# Minibinder variants against a bacterial L-serine ammonia-lyase

Target, L-serine ammonia-lyase: MISAFDIFKIGIGPSSSHTVGPMNAGKCFIDRLIDSGDLPRTTRITVDLYGSLSLTGKGHATDTAIIMGLAGNTPQDVNIDSIPAFIQEVARSSRLSGAGGAHVVDFPVADSILFHAETLARHENGMRITAWNGQTPLLHKTYYSIGGGIIVEEEPFAQSHDVEKSERYHDH

Starting binder, 77 residues: GLSSSRFRYYFIITRENIPAGREAMKRGKTPEQFRRDSLADVEARLAAAGFPPLPPAHLARFEAAMPRRLRIIERLQ

Co-folded model of the target and the binder:
Amino acid sequence: MISAFDIFKIGIGPSSSHTVGPMNAGKCFIDRLIDSGDLPRTTRITVDLYGSLSLTGKGHATDTAIIMGLAGNTPQDVNIDSIPAFIQEVARSSRLSGAGGAHVVDFPVADSILFHAETLARHENGMRITAWNGQTPLLHKTYYSIGGGIIVEEEPFAQSHDVEKSERYHDH
Amino acid sequence: GLSSSRFRYYFIITRENIPAGREAMKRGKTPEQFRRDSLADVEARLAAAGFPPLPPAHLARFEAAMPRRLRIIERLQ
Repeated sequence: MISAFDIFKIGIGPSSSHTVGPMNAGKCFIDRLIDSGDLPRTTRITVDLYGSLSLTGKGHATDTAIIMGLAGNTPQDVNIDSIPAFIQEVARSSRLSGAGGAHVVDFPVADSILFHAETLARHENGMRITAWNGQTPLLHKTYYSIGGGIIVEEEPFAQSHDVEKSERYHDH
Repeated sequence: GLSSSRFRYYFIITRENIPAGREAMKRGKTPEQFRRDSLADVEARLAAAGFPPLPPAHLARFEAAMPRRLRIIERLQ
């Protein structure tokens, strides 16, 4: 009997900060998009990679991991054998079947995952994900992948804070 | 406040976490001790990276996810 440990092996890349984390960030983003009610009117999603995620992303399959997360997969549940076919279909069609197939968005890969030379001030493993309706941003989130299976989501408190919602719920 | 940003934290079991958890259970660490040590590790990593500690709502999400994490570790035996 092969150890069940081998089955849990996360095989989409060599490190948790560059593959597992980015997949979870994609999943977190799509869940936030569902929770905000904006998913049905989303026409396109873009991802901006910074610092170490940008410089080493291809070698760590970071772009593949983010796409699978946006598709609704988690590192624990993703079918590793299905990844190559899924990625090939996204590349062929320029369409991403997001949120487990709940909604399809435009995703021409060369224009949808952008690699930036700069590093975000907060951490070397930074990324930003944006959902669009045409040219109008619906949701924009910054994520940091700090290792150990931890993803940090940032909202600019002073600039993009929803004052009415915050005053009503006080989620600090 | 002291910060102009809010943070939400998300946690998953990684390849790096499984061997540590299995070795700890082998040495007799209880599920409760594993839970406490996992939380301490998360807090240490947040502090080292310069992020605030877990707010109560995120702690509740961490605790709600713990049974799934333990089941994954147990199934990989």

The site centres on a target strand running from Ile150 to Glu155. The binder lays its own strand alongside, with backbone hydrogen bonds from Arg6, Arg8 and Tyr10 to target Glu155, Glu153 and Ile151, respectively. Binder Phe11, Val42 and Arg45 gather around target Ile150, while binder Phe7, Tyr9 and Phe51 meet target Val152.

Every structure and binding outcome here comes from computation, not measurement. Each trial edits the best design so far, initially the starting binder.

## 1. Leu76 to Phe

Binder Leu76, in the third helix, has no stable contact with the target. Scoring of the Phe edit places its predicted binding level with the starting design. The binder shifts, but the larger ring finds no lasting partner either, and Leu76 stays.

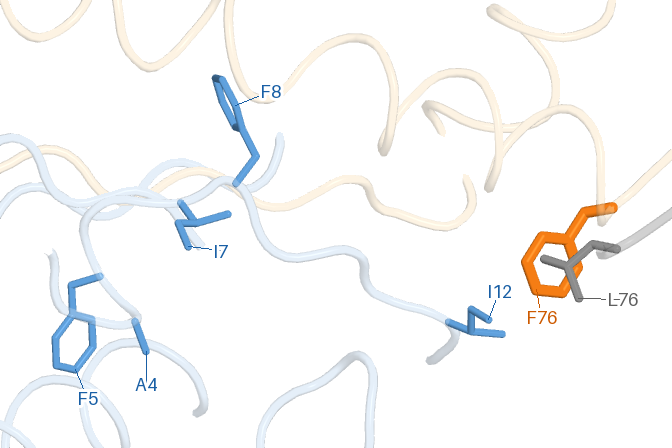
Leu76 to Phe, with the old side chain gray, the new one orange, and target residues including Ala4, Ile7 and Phe8 blue. The close-ups each come from a single predicted structure, whose polar contacts are dashed; the text goes by what most predictions agree on, which may be fewer bonds.

## 2. Phe51 to Trp

Binder Phe51 reaches from a loop to target Arg122, Tyr144, Ile146 and Val152. The Trp variant's predicted affinity is lower than that of the best design so far. Its placement is too uncertain to assign contacts, though the bulkier indole may fit this patch poorly. Phe51 is retained.

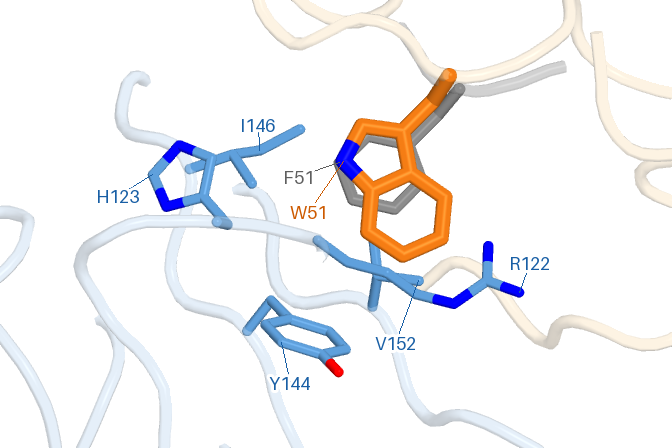
Phe51 to Trp, with target Arg122, Tyr144, Ile146 and Val152.

## 3. Tyr10 to His and His58 to Asn

Binder Tyr10, in the strand, rests against target Cys28 and Glu153, while His58, in the binder's third helix, has no regular target partner. Together the edits tighten the binder's predicted hold, and both are carried forward.

The binder repositions. His10 keeps the backbone pairing, lies against target Cys28 and Ile151, and hydrogen-bonds to Glu153. That polar bond may help, but neither edit can be credited alone.

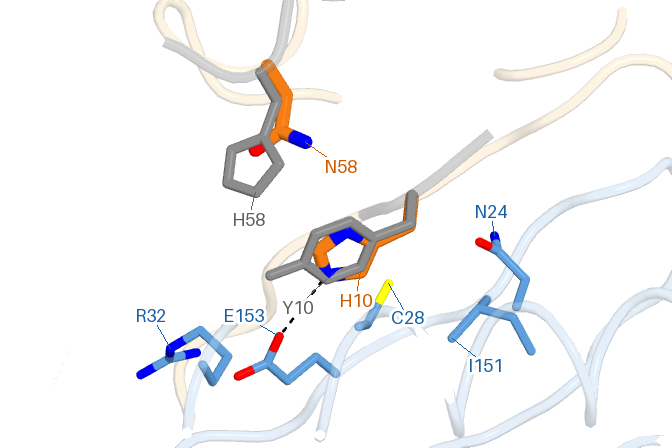
Tyr10 to His and His58 to Asn, with target Cys28, Ile151 and Glu153.

## 4. Arg75 to Gln

Binder Arg75, in the third helix, touches target Met1. Against the best design so far, the Gln variant ties on predicted affinity. The Met1 contact disappears, as does that between binder Arg6 and target Phe157, suggesting that neither contributes much. Arg75 stays.

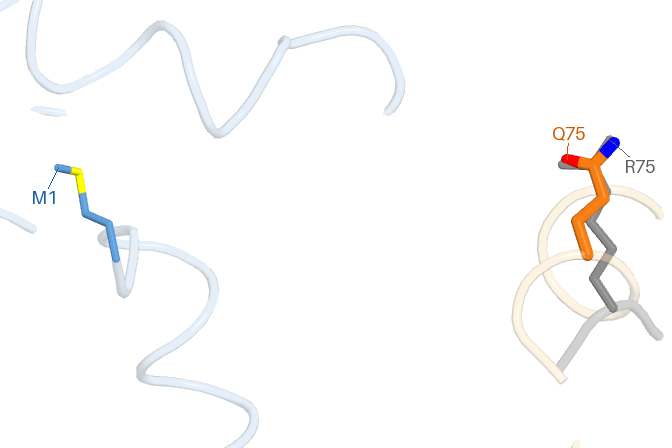
Arg75 to Gln, with target Met1.

## 5. Thr14 to Ser

Binder Thr14 sits in a loop against target Ser16 and Gly149. Computed binding places the Ser edit alongside the best design so far, and it is not kept.

Lacking the methyl group, Ser14 only grazes target Val20. The binder shifts, its Ile12 leaves Val20, and its Arg15 hydrogen-bonds to the backbones of target Gln76 and Val78. These gains and losses may cancel.

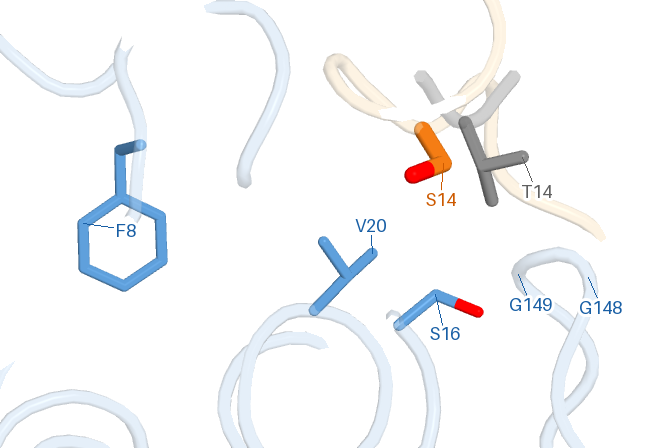
Thr14 to Ser, with target Ser16, Val20 and Gly149.

## 6. Pro19 to Glu

Binder Pro19 lies in the first helix, without a persistent target contact. The Glu variant's modelled affinity is higher than that of the best design so far, and the edit is carried forward.

Glu19 does not engage the target either. As the binder resettles, its Arg8 meets target Arg32 and its Ile12 leaves target Pro75. Proline interrupts helical hydrogen bonding, so the benefit may come from a better-formed helix.

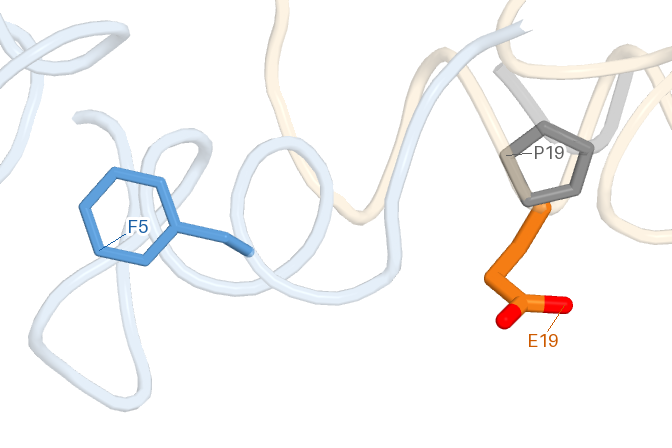
Pro19 to Glu, with target Phe5.

## 7. Ile13 to Met

Binder Ile13, in the loop after the strand, only brushes target Ile10 and Gln76. The Met edit leaves the predicted hold about as it was.

Met13 still skims Gln76. The binder moves, adding a hydrogen bond from its Ser5 to target Glu154 and contacts with target Glu155 and Pro75, apparently without net benefit. Ile13 stays.

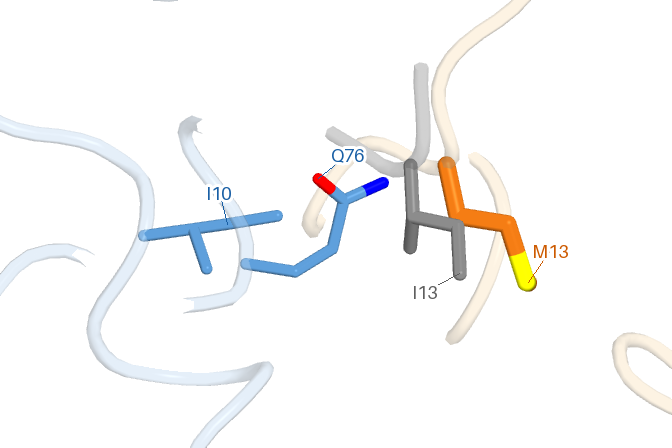
Ile13 to Met, with target Ile10 and Gln76.

## 8. Pro55 to Ser

Binder Pro55, in the loop before the third helix, makes no sustained target contact. Against the best design so far, the Ser variant wins on predicted affinity by a large margin and is carried forward.

Ser55 also stays off the target. Binder Ile13 gains contact with target Ile7, and binder Arg8 no longer presses against target Arg32. These small changes do not readily explain so large a gain, which may reflect a less constrained loop.

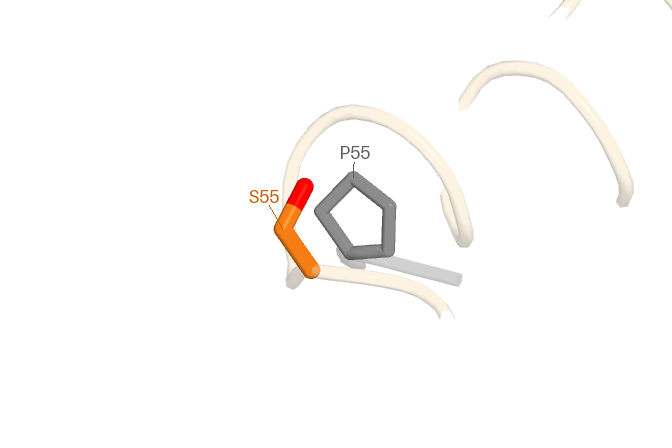
Pro55 to Ser, with no target residue near enough to show.

## 9. His10 to Tyr and Ile12 to Phe

Binder His10 contacts target Cys28, Ile151 and Glu153, while binder Ile12, just past the strand, touches target Val20, Asn24 and Gly149. Scoring places the pair level with the best design so far in predicted binding, and neither is kept.

Tyr10 also hydrogen-bonds to Glu153, so either ring seems able to fill that role. Phe12 lies against target Asn24, Cys28 and Ile151. Both positions keep their backbone bonds, while binder Glu16 loses its hydrogen bond to target Ser16.

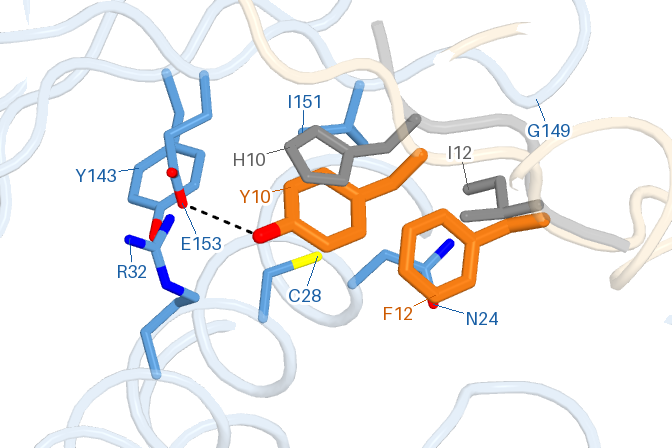
His10 to Tyr and Ile12 to Phe, with target Asn24, Cys28, Ile151 and Glu153.

## 10. Phe51 to Met

Binder Phe51 covers target Arg122, Tyr144, Ile146 and Val152. The Met variant's expected affinity is about the same as that of the best design so far.

Met51 reaches all of these but Ile146, and binder Ile13 loses target Ile7. A flexible nonpolar chain may adapt to this patch where the larger, rigid Trp cannot. Phe51 remains.

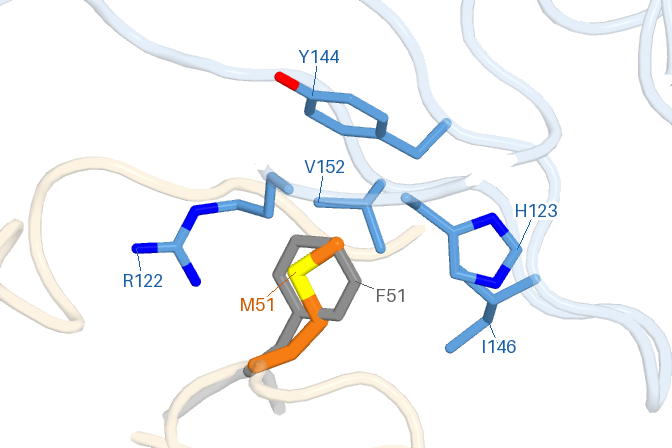
Phe51 to Met, with target Arg122, Tyr144, Ile146 and Val152.

## 11. Glu19 to Asp

Binder Glu19, in the first helix, has no consistent target partner. Shortening it to Asp leaves the modelled hold essentially unchanged, and Glu19 stays. Asp19 likewise lacks a partner. Since Asp favors helices less than Glu does, the earlier gain may reflect losing proline or adding negative charge.

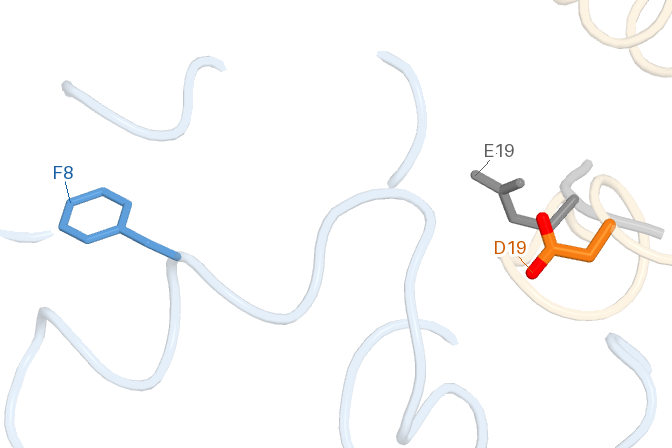
Glu19 to Asp, with target Phe8.

## 12. Ile12 to Val and Asn17 to Gln

Binder Ile12 touches target Val20, Asn24 and Gly149, while Asn17, in the binder's first helix, just reaches target Gly148 and Gly149. Against the best design so far, the variant ties on computed affinity and is set aside.

Val12 keeps its partners and adds target Pro75 and Gln76, and the longer Gln17 hydrogen-bonds to the Gly148 backbone. Contacts lost elsewhere, at target Ile7, Phe8 and Ser16, may offset these gains.

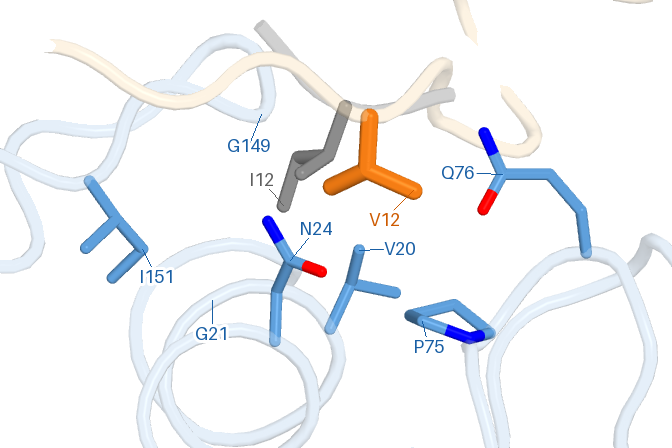
Ile12 to Val, with target Val20, Asn24, Pro75, Gln76 and Gly149.

## 13. Arg6 to Gln

Binder Arg6, in the strand, pairs with the backbone of target Glu155 and touches Gln159. Predicted binding puts the Gln edit on a par with the best design so far. Gln6 keeps the pairing and rests on Glu155 instead, suggesting that the backbone matters more here than the charge. Arg6 stays.

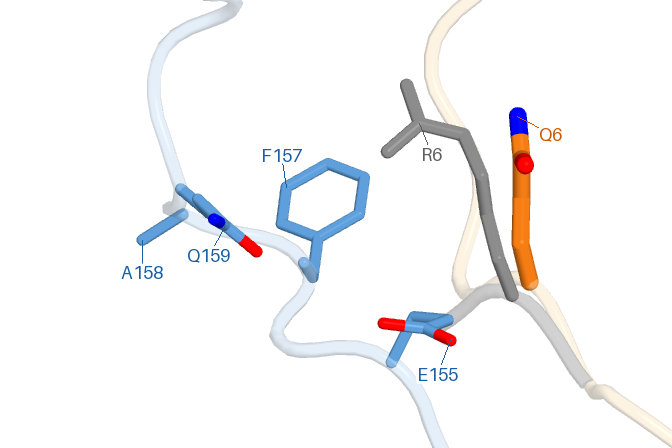
Arg6 to Gln, with target Glu155 and Gln159.

## 14. Ser3 to Val and Phe11 to Ile

Binder Ser3, in the opening loop, has no lasting target contact, while binder Phe11, in the strand, covers target Ile150. The variant's predicted affinity is far lower than that of the best design so far, and both edits are dropped.

Val3 remains unengaged and Ile11 still touches Ile150, but the binder shifts. Its Ile13 loses target Ile7, and its Arg15 and Ile18 lose target Phe8. The ring may help set the binder's orientation, though the two edits' effects cannot be separated.

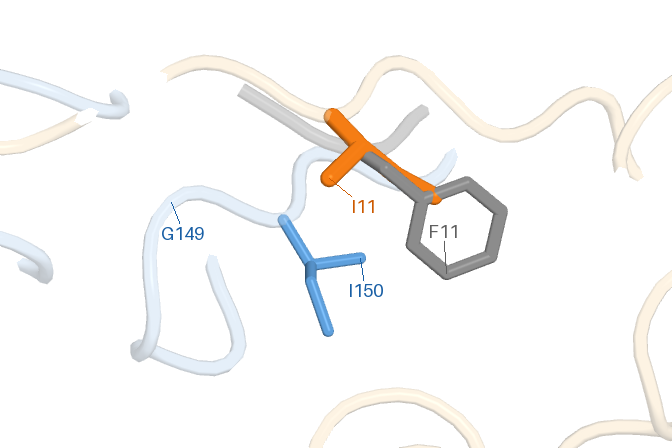
Phe11 to Ile, with target Gly149 and Ile150.

## 15. Ile12 to Phe

Binder Ile12 lies against target Val20 and Asn24 and shares a backbone hydrogen bond with Gly149. The Phe edit alone leaves the predicted hold much as it was, so Ile12 stays.

The ring adds target Gly21, Ile150 and Ile151 to these contacts, perhaps offset by the lost bond between binder Glu16 and target Ser16. Read with trial 9, this suggests that His and Tyr are roughly interchangeable at binder position 10 in this background.

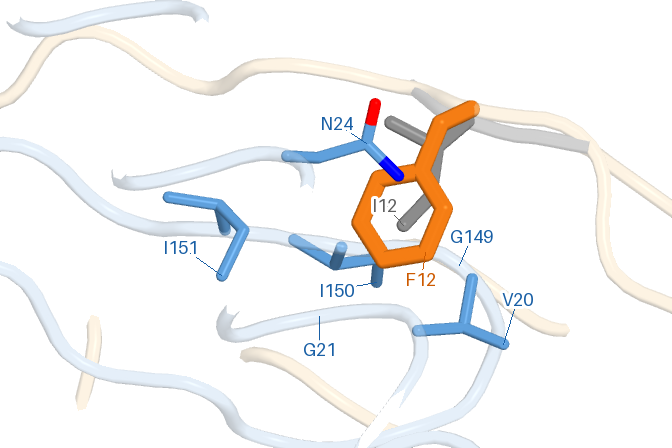
Ile12 to Phe, with target Val20, Gly21, Asn24 and Ile151.

## 16. Arg8 to Pro

Binder Arg8 pairs with target Glu153 in mid-strand, close to the like charge of target Arg32. Against the best design so far, the Pro variant loses heavily on predicted affinity and is not kept.

Pro8 retains backbone bonding to Glu153 and touches target Glu155, while binder Ile13 loses target Ile7. Proline lacks an amide hydrogen and restricts the backbone, so strain in the strand probably outweighs any relief of charge repulsion.

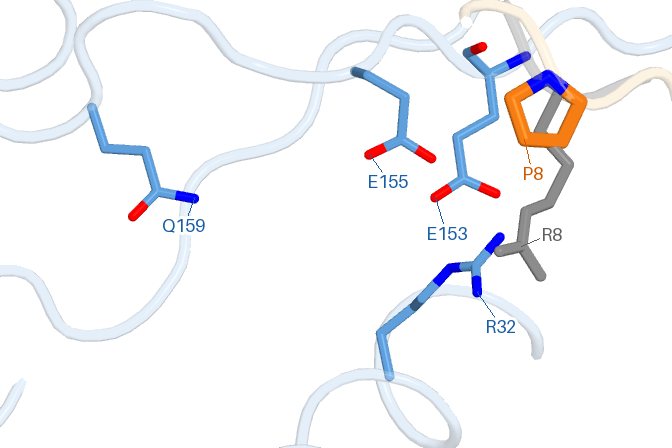
Arg8 to Pro, with target Arg32, Glu153 and Glu155.

## The best design and what the target favors

The best design overall is that of trial 8, with predicted binding far stronger than the starting binder's. It carries Tyr10 to His, Pro19 to Glu, Pro55 to Ser and His58 to Asn.

Final binder: GLSSSRFRYHFIITRENIEAGREAMKRGKTPEQFRRDSLADVEARLAAAGFPPLSPANLARFEAAMPRRLRIIERLQ

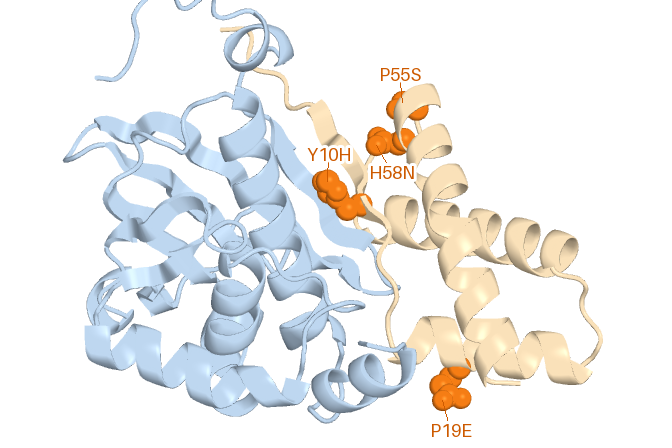
The final complex, with the target pale blue, the binder pale orange and side chains that differ from the start as orange spheres.

The predictions favor a binder whose positions 6, 8, 10 and 12 pair through the backbone with target Glu155, Glu153, Ile151 and Gly149. Binder position 6 accepts Arg or Gln, and position 10 suits a ring able to hydrogen-bond to target Glu153. Position 12 accommodates nonpolar side chains of several sizes, with no evident reward for bulk.

Around this strand, the favored design covers target Ile150 with Phe11, Val42 and Arg45, and target Val152 with Phe7 and Tyr9. Binder position 51 suits Phe or Met. At the edge, binder Arg15, Ile18 and Leu76 surround target Phe8, and binder Arg68 forms a salt bridge with target Asp77.

The predictions disfavor Trp at binder position 51 and the combination of Val3 with Ile11. They also disfavor proline, both in the strand at position 8 and outside the contact surface at positions 19 and 55, where an acidic residue and Ser, respectively, fare better.